# Reshaping a two-helix, two-strand binder on the VirG surface

The surface the binder covers on VirG is mixed: two neighboring β-strands with backbone to pair with, greasy side chains beside them, and charged residues around the rim. The target is the regulatory protein VirG from Hyphomicrobiales; in Agrobacterium, VirG switches on virulence genes. Every structure and binding outcome described here was computed by a structure prediction model, and none was measured.

Target sequence: MLSEAIIHKGMVATTVTFARARALISRHLFDLMILDAVVRAEDALRLCRQIRAVSTIPIIAVVAQGREDIILAAFESGADDCISSPFGTREMIARIRSVLRRASRDRVIHSLSKPFRFNGWRLDSWQRALRRPDGTVVDVTAAEFDLLVVFCQNPGRILSREELLASTHAGLAGPIERSIDVHISRLRHKIEDNPHNPILIKTVRMGGYFFAAVVEADG

Starting binder sequence: DDDDEEELEEEFEEAFEKISKIAPPAFRELLKVIALAALDLLLGSGNNSSRIKIVIIFSAASLDDDEDEAEAEAEDDEVIVVEVEVEA

Folding the sequences together gives this model.
Amino acid sequence: MLSEAIIHKGMVATTVTFARARALISRHLFDLMILDAVVRAEDALRLCRQIRAVSTIPIIAVVAQGREDIILAAFESGADDCISSPFGTREMIARIRSVLRRASRDRVIHSLSKPFRFNGWRLDSWQRALRRPDGTVVDVTAAEFDLLVVFCQNPGRILSREELLASTHAGLAGPIERSIDVHISRLRHKIEDNPHNPILIKTVRMGGYFFAAVVEADG
Amino acid sequence: DDDDEEELEEEFEEAFEKISKIAPPAFRELLKVIALAALDLLLGSGNNSSRIKIVIIFSAASLDDDEDEAEAEAEDDEVIVVEVEVEA
């Protein structure tokens, strides 16, 4: 039962084309993709290949019991794990945790890739640390760090307050959209030379915020 | 608190029921399991994570035909995308 859950948005369903689904996934706002390959396995695996071509999102494929051929094809198509239907909550939780843990390790293993850099700053995804150009560490909250990651992943793109909230750990009291403004203000005080005349995080009237910095990631 | 929880339950159940009607029968229970799994991960992962966003993709087919392979070259295939956001 979901009676103990605190759910801000819950669940939204939309019918879309493969092209629209790829665009949605490539926005990099999701932690995990679960793909139904029970009934129309070939269509599902074709979409899986298309999504893998543009995204490293963790993928769990759901496969009909007894279909070892589809399990193998799913891995070949880019799935990170498979689960046979029917399944219970414990098995799904274990596979989600395993896939998310491997994704974190893959980011660490790719630490030979450079962190995000902007205006001399460094954003280290593994240590979850922000460093000044002189190398000193700046304390940031989880929400501030997540905002910076979203900005670095989307330089120059106008991000609405809803998009920013959806991409961060924003379990804040009060109206959620106003809390984004508070976090932006705090972040500006940490990374802008003049928080009252920002040059990195720009406000767009009626649109939200955008990151005006030139961002270098992974080289 | 209790009132807020009940409102969230009602909104979620309405969305769940609508989505369950268009989901393949095998996936109705899957949606519940995934929501519970996401919630359990949030509660067990500590203070660093207050939200998990999962995208679930399944076929848009009503089960009455799929013989449009020859005609589908000009049309992109369709899927149902379910976005599930669980917040602790």
């Amino acid at each position: 039962m979901l009676s103990e859950a605190i759910i801000h948005k819950g669940m939204v369903a939309t019918t879309v084309t493969f092209a629209r689904a790829r665009a949605l996934i490539s926005r990099h706002l999701f932690d995990l993709m679960i793909l139904d390959a029970v009934v129309r396995a070939e269509d599902a695996l074709r979409l899986c290949r298309q999504i893998r071509a543009v995204s490293t999102i963790p993928i769990i494929a759901v496969v009909a019991q007894g279909r070892e051929d589809i399990i193998l094809a799913a891995f070949e198509s880019g799935a990170d794990d498979c689960i046979s239907s029917p399944f219970g909550t414990r098995e799904m939780i274990a596979r989600i945790r395993s896939v998310l843990r491997r994704a974190s390790r893959d980011r660490v293993i790719h630490s030979l890739s450079k962190p995000f850099r902007f205006n001399g700053w460094r954003l280290d995804s593994w240590q979850r640390a922000l460093r000044r150009p002189d190398g000193t560490v700046v304390d940031v909250t989880a929400a501030e760090f997540d905002l910076l990651v979203v900005f670095c992943q989307n330089p120059g793109r106008i991000l609405s307050r809803e998009e920013l909230l959806a991409s961060t750990h924003a379990g804040l009291a009060g109206p959620i959209e106003r809390s984004i403004d508070v976090h932006i203000s705090r972040l500006r005080h940490k990374i802008e030379d003049n928080p009252h005349n920002p040059i990195l995080i720009k406000t767009v009237r009626m649109g939200g915020y955008f990151f005006a910095a030139v961002v270098e990631a992974d080289g | 608190d209790d009132d807020d929880e009940e409102e969230l339950e009602e909104e979620f159940e309405e969305a769940f029921e609508k989505i369950s009607k268009i989901a393949p029968p095998a996936f109705r229970e899957l949606l519940k399991v995934i929501a519970l799994a996401a919630l359990d991960l949030l509660l067990g992962s500590g203070n660093n994570s207050s939200r998990i966003k999962i995208v679930i993709i399944f076929s848009a087919a009503s089960l009455d035909d799929d013989e449009d392979e020859a005609e589908a070259e000009a049309e992109d295939d369709e899927v149902i995308v379910v976005e599930v956001e669980v917040e602790a």

In the starting model, the binder's first helix lays Phe12, Ala15, Phe16 and Ile19 against target Met11. Its second helix runs past target Phe87, Met92, Ile93, Ile96 and Arg97. One binder strand pairs with target Leu32, Ile34 and Asp36, the other with target Val12, Thr14 and Val16. This design is the first running best.

## F27R, V33T and L41V

All three changes sit on the second helix. Binder Phe27 only grazes target Asp36, Val33 packs against target Phe87, Thr89 and Met92, and Leu41 lies on target Ile96 and Arg97. Assessed together, F27R, V33T and L41V are predicted to perform like the running best, which stays as it was. Arg27 forms a salt bridge with target Asp36, while Thr33 loses Met92 and Val41 keeps both of its neighbors. Gains and losses may offset each other, but the trio cannot show which change does what.

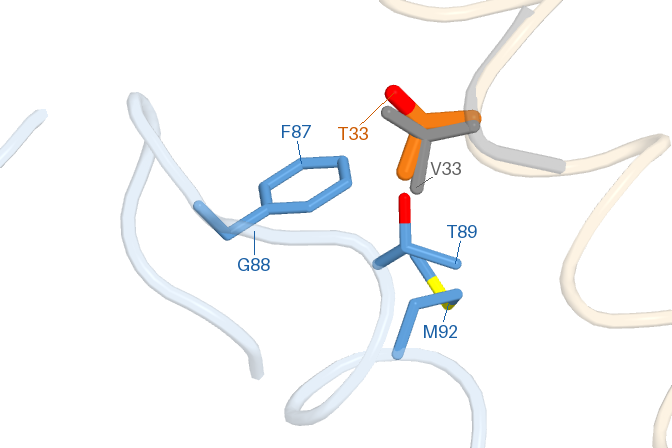
Close-up of V33T near target Phe87, Thr89 and Met92, with the old side chain gray, the new one orange and target residues blue. In every panel, a dashed line is a polar contact in that particular model; some don't hold up in repeat predictions, and the text doesn't count them.

## L41Y

Binder Leu41 again faces target Ile96 and Arg97. It is L41Y alone whose consequences are modelled here: predicted binding holds, and the running best is unchanged. Tyr41 keeps both contacts and adds target Leu100. The larger aromatic ring probably reaches further, without a predicted benefit.

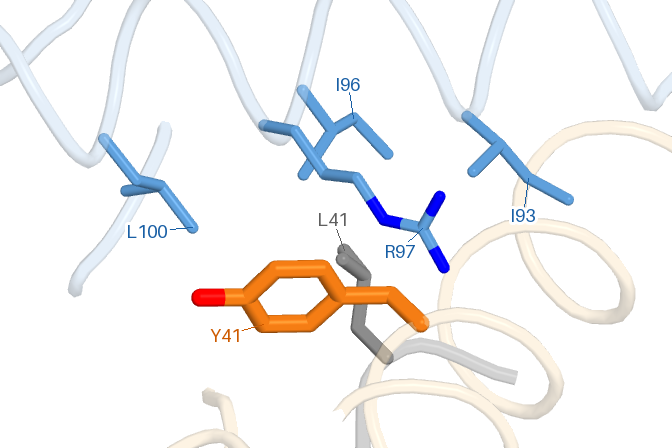
Close-up of L41Y with target Ile93, Ile96, Arg97 and Leu100.

## D40L

Binder Asp40 packs against target Ile93 and forms a salt bridge with target Arg97. With D40L, the binder likely ranks alongside the running best in predicted binding, so Asp40 stays. Leu40 keeps Ile93 but gives up the salt bridge. Elsewhere, binder Glu11 and Phe12 gain contact with target Lys9, which may help cover the loss.

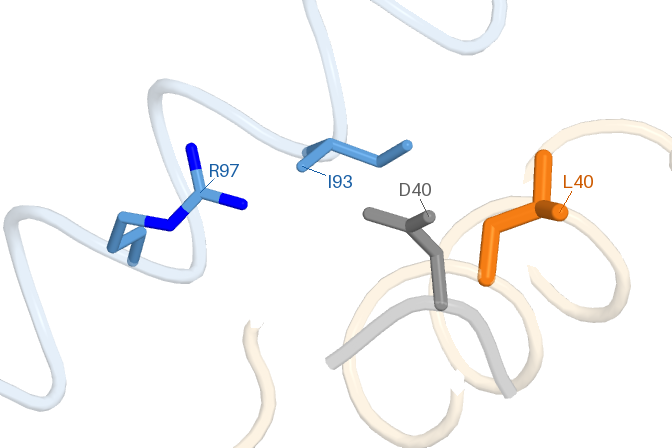
Close-up of D40L beside target Ile93 and Arg97.

## E5L, I34V and L63I

Binder Glu5 and Leu63 have no steady target contact, while Ile34, on the second helix, packs against target Ile34. The variant carrying all three changes is set against the running best, and its predicted binding is indistinguishable; none is carried forward. Val34 still meets target Ile34, as expected of a slightly smaller greasy side chain. The other two positions remain out of contact.

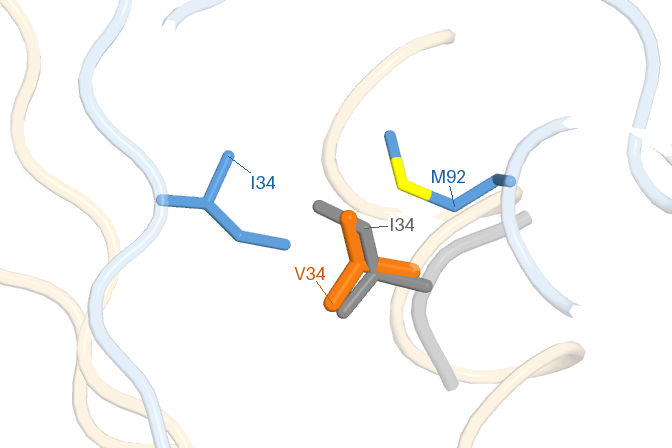
Close-up of I34V with target Ile34 and Met92.

## E5L, L36N and I80V

Here E5L is combined with two changes at the margins: binder Leu36 lightly brushes target Thr89, and Ile80, on the second strand, does the same to target Thr14 and Thr15. When the three are introduced into the running best, predicted binding is weakened, and the running best stands. The binder shifts in its modelled pose, yet Asn36 and Val80 keep the same light contacts. Those contacts do not explain the drop, and no single change can be blamed.

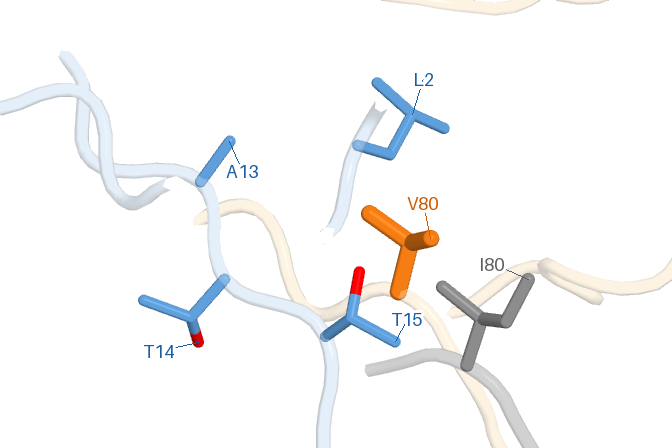
Close-up of I80V with target Leu2, Ala13, Thr14 and Thr15.

## S49I

Binder Ser49 lies in the loop before the first strand and has no steady target contact. Assessed alone, S49I is predicted to perform like the running best, which is kept. Ile49 finds no steady contact either, so a greasier side chain here appears to have nothing on the target to grip.

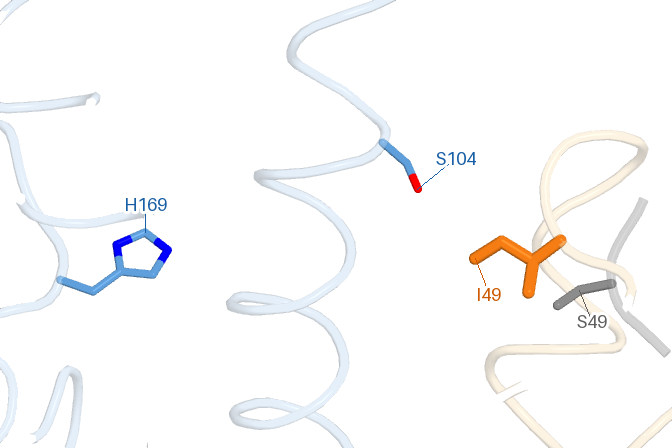
Close-up of S49I, with target Ser104 and His169 drawn.

## L36K

Binder Leu36 returns, still only brushing target Thr89. It is L36K whose consequences are modelled this time: predicted binding holds, and Leu36 stays in the running best. Lys36 touches Thr89 just as lightly. The model loses the salt bridge between binder Asp40 and target Arg97 but gains first-helix contacts with target Ile6 and His8. A position this marginal probably tolerates a change of charge.

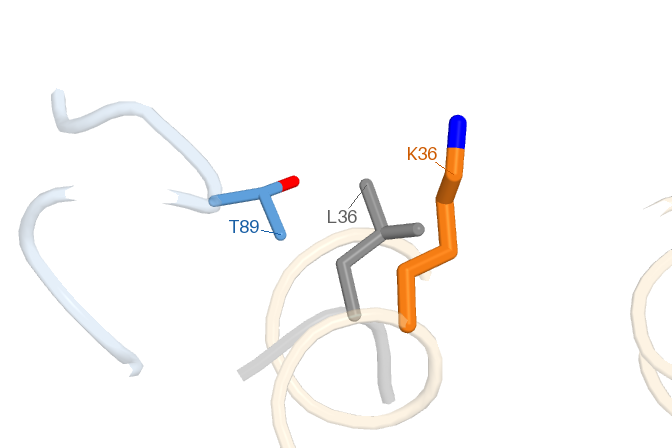
Close-up of L36K near target Thr89, with the old binder laid onto the new pose.

## S50G, I56V and S59T

Binder Ser50 is out of contact, Ile56 on the first strand packs against target Ile34, and Ser59 at that strand's end meets target Arg40. With S50G, I56V and S59T together, the binder likely ranks alongside the running best in predicted binding; none is adopted. Val56 keeps target Ile34, and Thr59 adds target Ala44 to Arg40. Thr59's extra methyl group may account for that contact, but it brings no predicted advantage to the set.

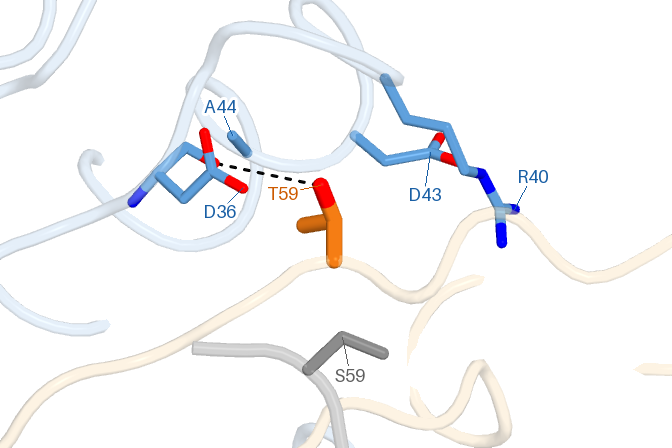
Close-up of S59T with target Asp36, Arg40, Asp43 and Ala44.

## A37Y, L41K and I54V

Binder Ala37 packs against target Ile93, Leu41 against target Ile96 and Arg97, and Ile54, on the first strand, against target Leu32 and Ile34. The triple variant is set against the running best, and its predicted binding is inferior, so all three original residues remain. Tyr37 adds target Arg97, and Val54 keeps both partners, but Lys41 loses all steady contact. A positive charge near target Arg97 is a plausible handicap, though the other two changes may also contribute.

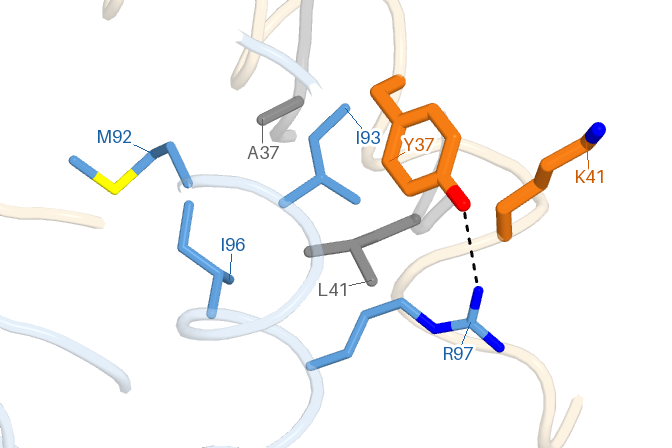
Close-up of A37Y and L41K with target Met92, Ile93, Ile96 and Arg97.

## A35K

Binder Ala35 is on the second helix, without a steady target contact. When A35K is introduced into the running best, predicted binding is left essentially unchanged, and Ala35 is retained. Lys35 makes no steady contact of its own. Two small packing contacts elsewhere disappear, binder Ala15 with target Met11 and binder Ile56 with target Ile34, evidently at little predicted cost.

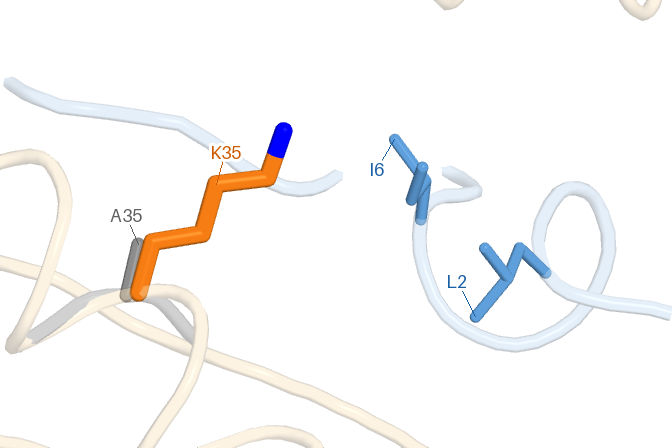
Close-up of A35K, with target Leu2 and Ile6 drawn.

## V55T

Binder Val55, on the first strand, packs among target Ile25, Phe30 and Met33, while its backbone pairs with target Leu32 and Ile34. Assessed alone, V55T is predicted to underperform the running best, so Val55 stays. Thr55 keeps every one of those contacts, so the contact pattern does not explain the loss. Threonine's polarity in such greasy company is a likely reason.

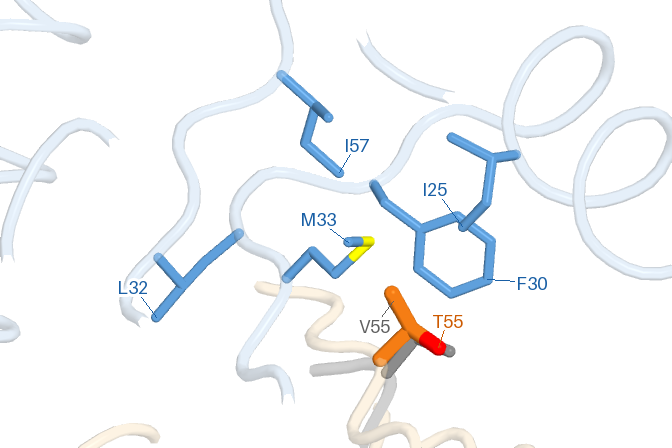
Close-up of V55T with target Ile25, Phe30, Leu32, Met33 and Ile57.

## A37G

Binder Ala37 is tried again, here without companions; it packs against target Ile93. It is A37G whose consequences are modelled: predicted binding holds, and Ala37 stays. Gly37 has no side chain to reach Ile93, and the pose shifts. Binder Phe12 and Ala15 leave target Met11, while Phe12 picks up target His8 and binder Ile19 picks up target Ile6. This exchange may keep the balance.

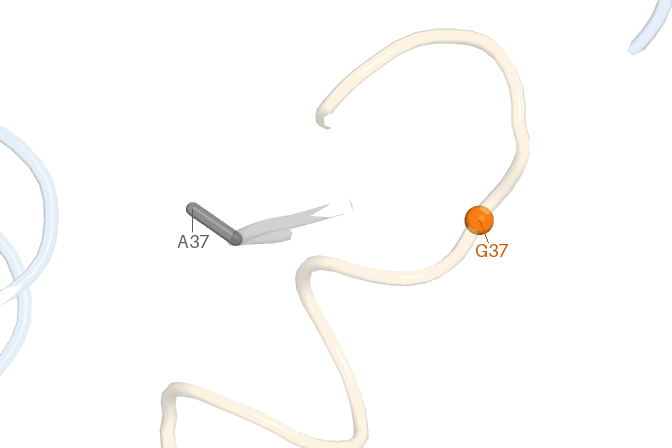
Close-up of A37G with the old binder laid onto the new pose; no target residue is close enough to be drawn.

## I34R, V79P and I80K

Binder Ile34 packs against target Ile34. On the second strand, Val79 pairs through its backbone with target Val16 and packs against target Phe18 and Leu47, while Ile80 brushes target Thr14 and Thr15. With I34R, V79P and I80K, the binder likely ranks far below the running best in predicted binding, and all three are dropped. The model no longer places the binder reliably, so new contacts cannot be read. Proline lacks the backbone N–H that strand pairing often uses, a likely contributor, but the two added charges are not separated from it.

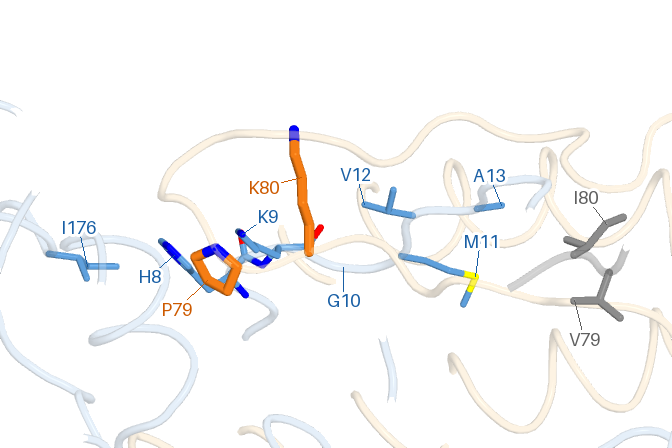
Close-up of V79P and I80K laid onto the earlier design's pose, with target residues His8 to Ala13 and Ile176.

## F27R

This is the second-helix change at binder Phe27 on its own, where the phenylalanine barely reaches target Asp36. The F27R variant is set against the running best, and its predicted binding is superior; Arg27 is carried forward. It forms a salt bridge with target Asp36, and binder Glu87 gains one with target Lys9. Opposite charges at Asp36 probably help, although the same bridge brought no predicted gain alongside V33T and L41V.

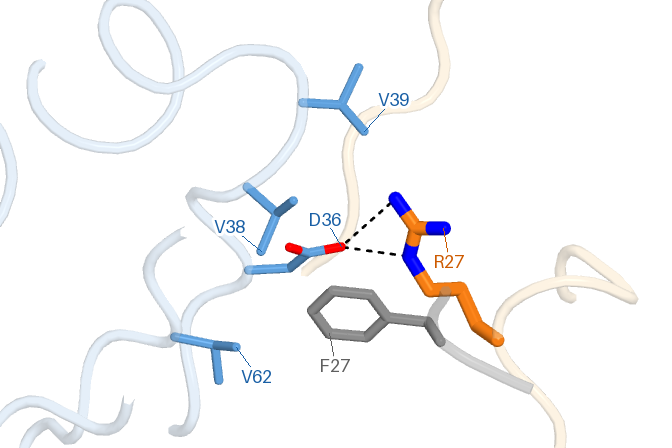
Close-up of F27R with target Asp36, Val38, Val39 and Val62.

## L41Q

In the running best with Arg27, binder Leu41 still packs against target Ile96 and Arg97. When L41Q is introduced, predicted binding is weakened, and Leu41 is kept. Gln41 gives up both partners and touches target Leu100 instead. Its polar side chain probably suits this greasy patch less well than leucine.

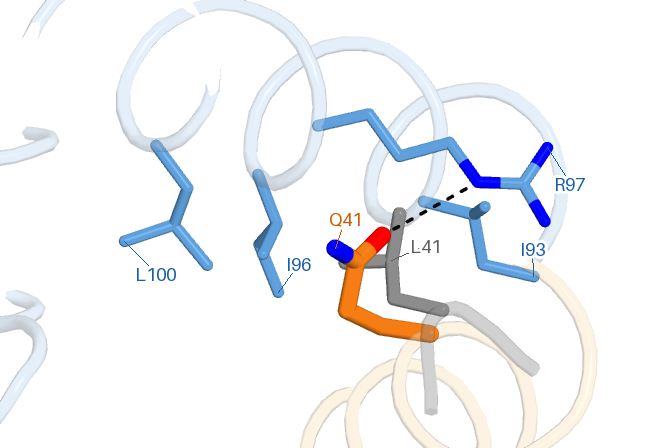
Close-up of L41Q with target Ile93, Ile96, Arg97 and Leu100.

## V33T

Binder Val33 packs against target Phe87, Thr89 and Met92. Assessed alone beside Arg27, V33T is predicted to perform like the running best, which keeps Val33. Thr33 again loses Met92 but holds Phe87 and Thr89. The two side chains are similar in size, which may be why the swap is tolerated.

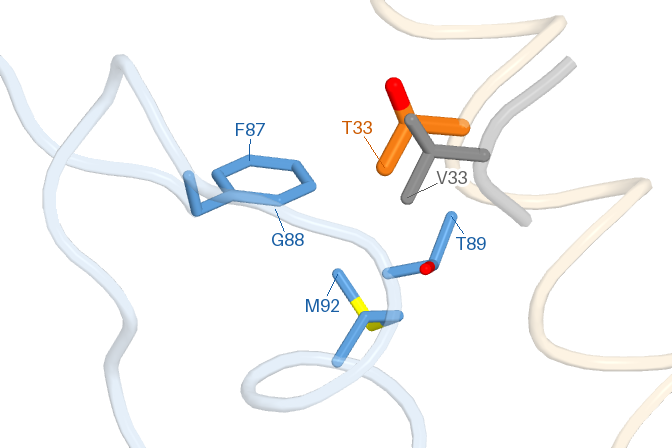
Close-up of V33T with target Phe87, Gly88, Thr89 and Met92.

## I54K, F58L and A60Q

These changes run along the first strand. Binder Ile54 packs against target Leu32 and Ile34, Phe58 against target Asp36, and Ala60 barely meets target Thr15. It is the three together whose consequences are modelled: predicted binding improves, and I54K, F58L and A60Q join Arg27 in the running best.

The strand slides by one residue. Lys54 takes over the backbone pairing with target Asp31 that Lys53 had, and packs against target Phe30. Leu58 pairs with target Ile34 and Asp36, as Ile57 did, and packs against target Phe18 and Leu35. Gln60 reaches target Arg40 and Asp43. The new pattern probably places greasy and polar side chains better, but the gain belongs to the set.

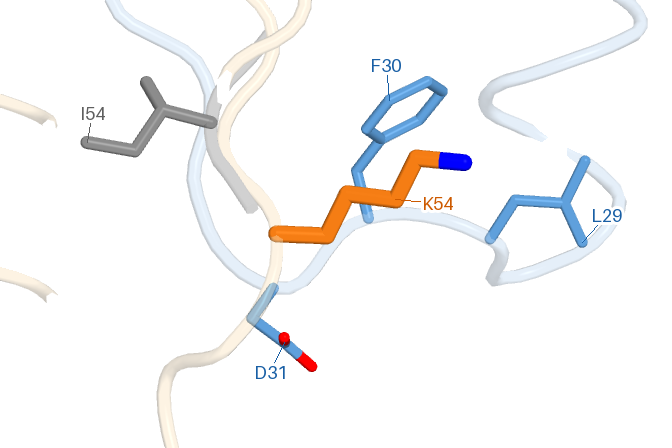
Close-up of I54K with target Leu29, Phe30 and Asp31, the old binder laid onto the new pose.

## The best design

The overall best carries F27R, I54K, F58L and A60Q, and is predicted to bind better than the starting design.

Final binder sequence: DDDDEEELEEEFEEAFEKISKIAPPARRELLKVIALAALDLLLGSGNNSSRIKKVIILSQASLDDDEDEAEAEAEDDEVIVVEVEVEA

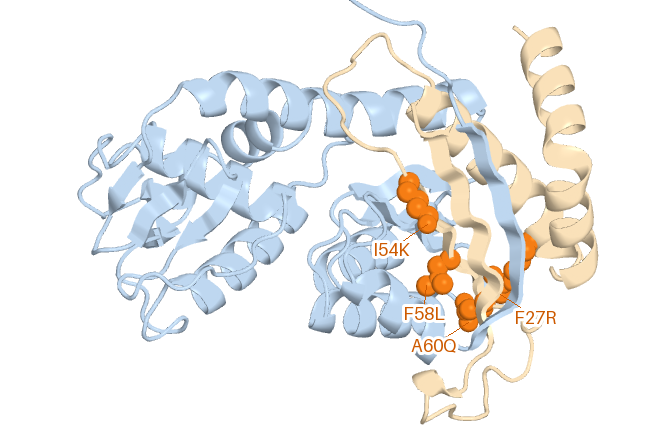
The whole final complex, with the target pale blue, the binder pale orange and the side chains that differ from the start shown as orange spheres.

## What this target wants from a binder

The predictions favor a greasy second helix with a well-placed positive charge. Position 41 should stay hydrophobic against target Ile96 and Arg97: tyrosine holds, valine holds in combination, glutamine weakens binding, and lysine appears in a weaker trio. Position 27 favors arginine opposite target Asp36. Position 33 accepts valine or threonine, and position 37 accepts alanine or glycine.

The first strand needs backbone pairing with target Asp31 to Asp36 and a greasy residue among target Ile25, Phe30 and Met33. Val55 fills that site at first, and threonine there is predicted to cost binding; after the slide, Ile56 fills it. Lysine at 54, leucine at 58 and glutamine at 60 are favored as a set.

The second strand needs its backbone free to pair with target Val12, Thr14 and Val16. Proline at 79 is best avoided, as are charges at 34 and 80, though these were only tested together. The salt bridge from Asp40 to target Arg97 looks dispensable, and changes at positions 35 and 49, which had no steady target contact when tested, are expected to bring little.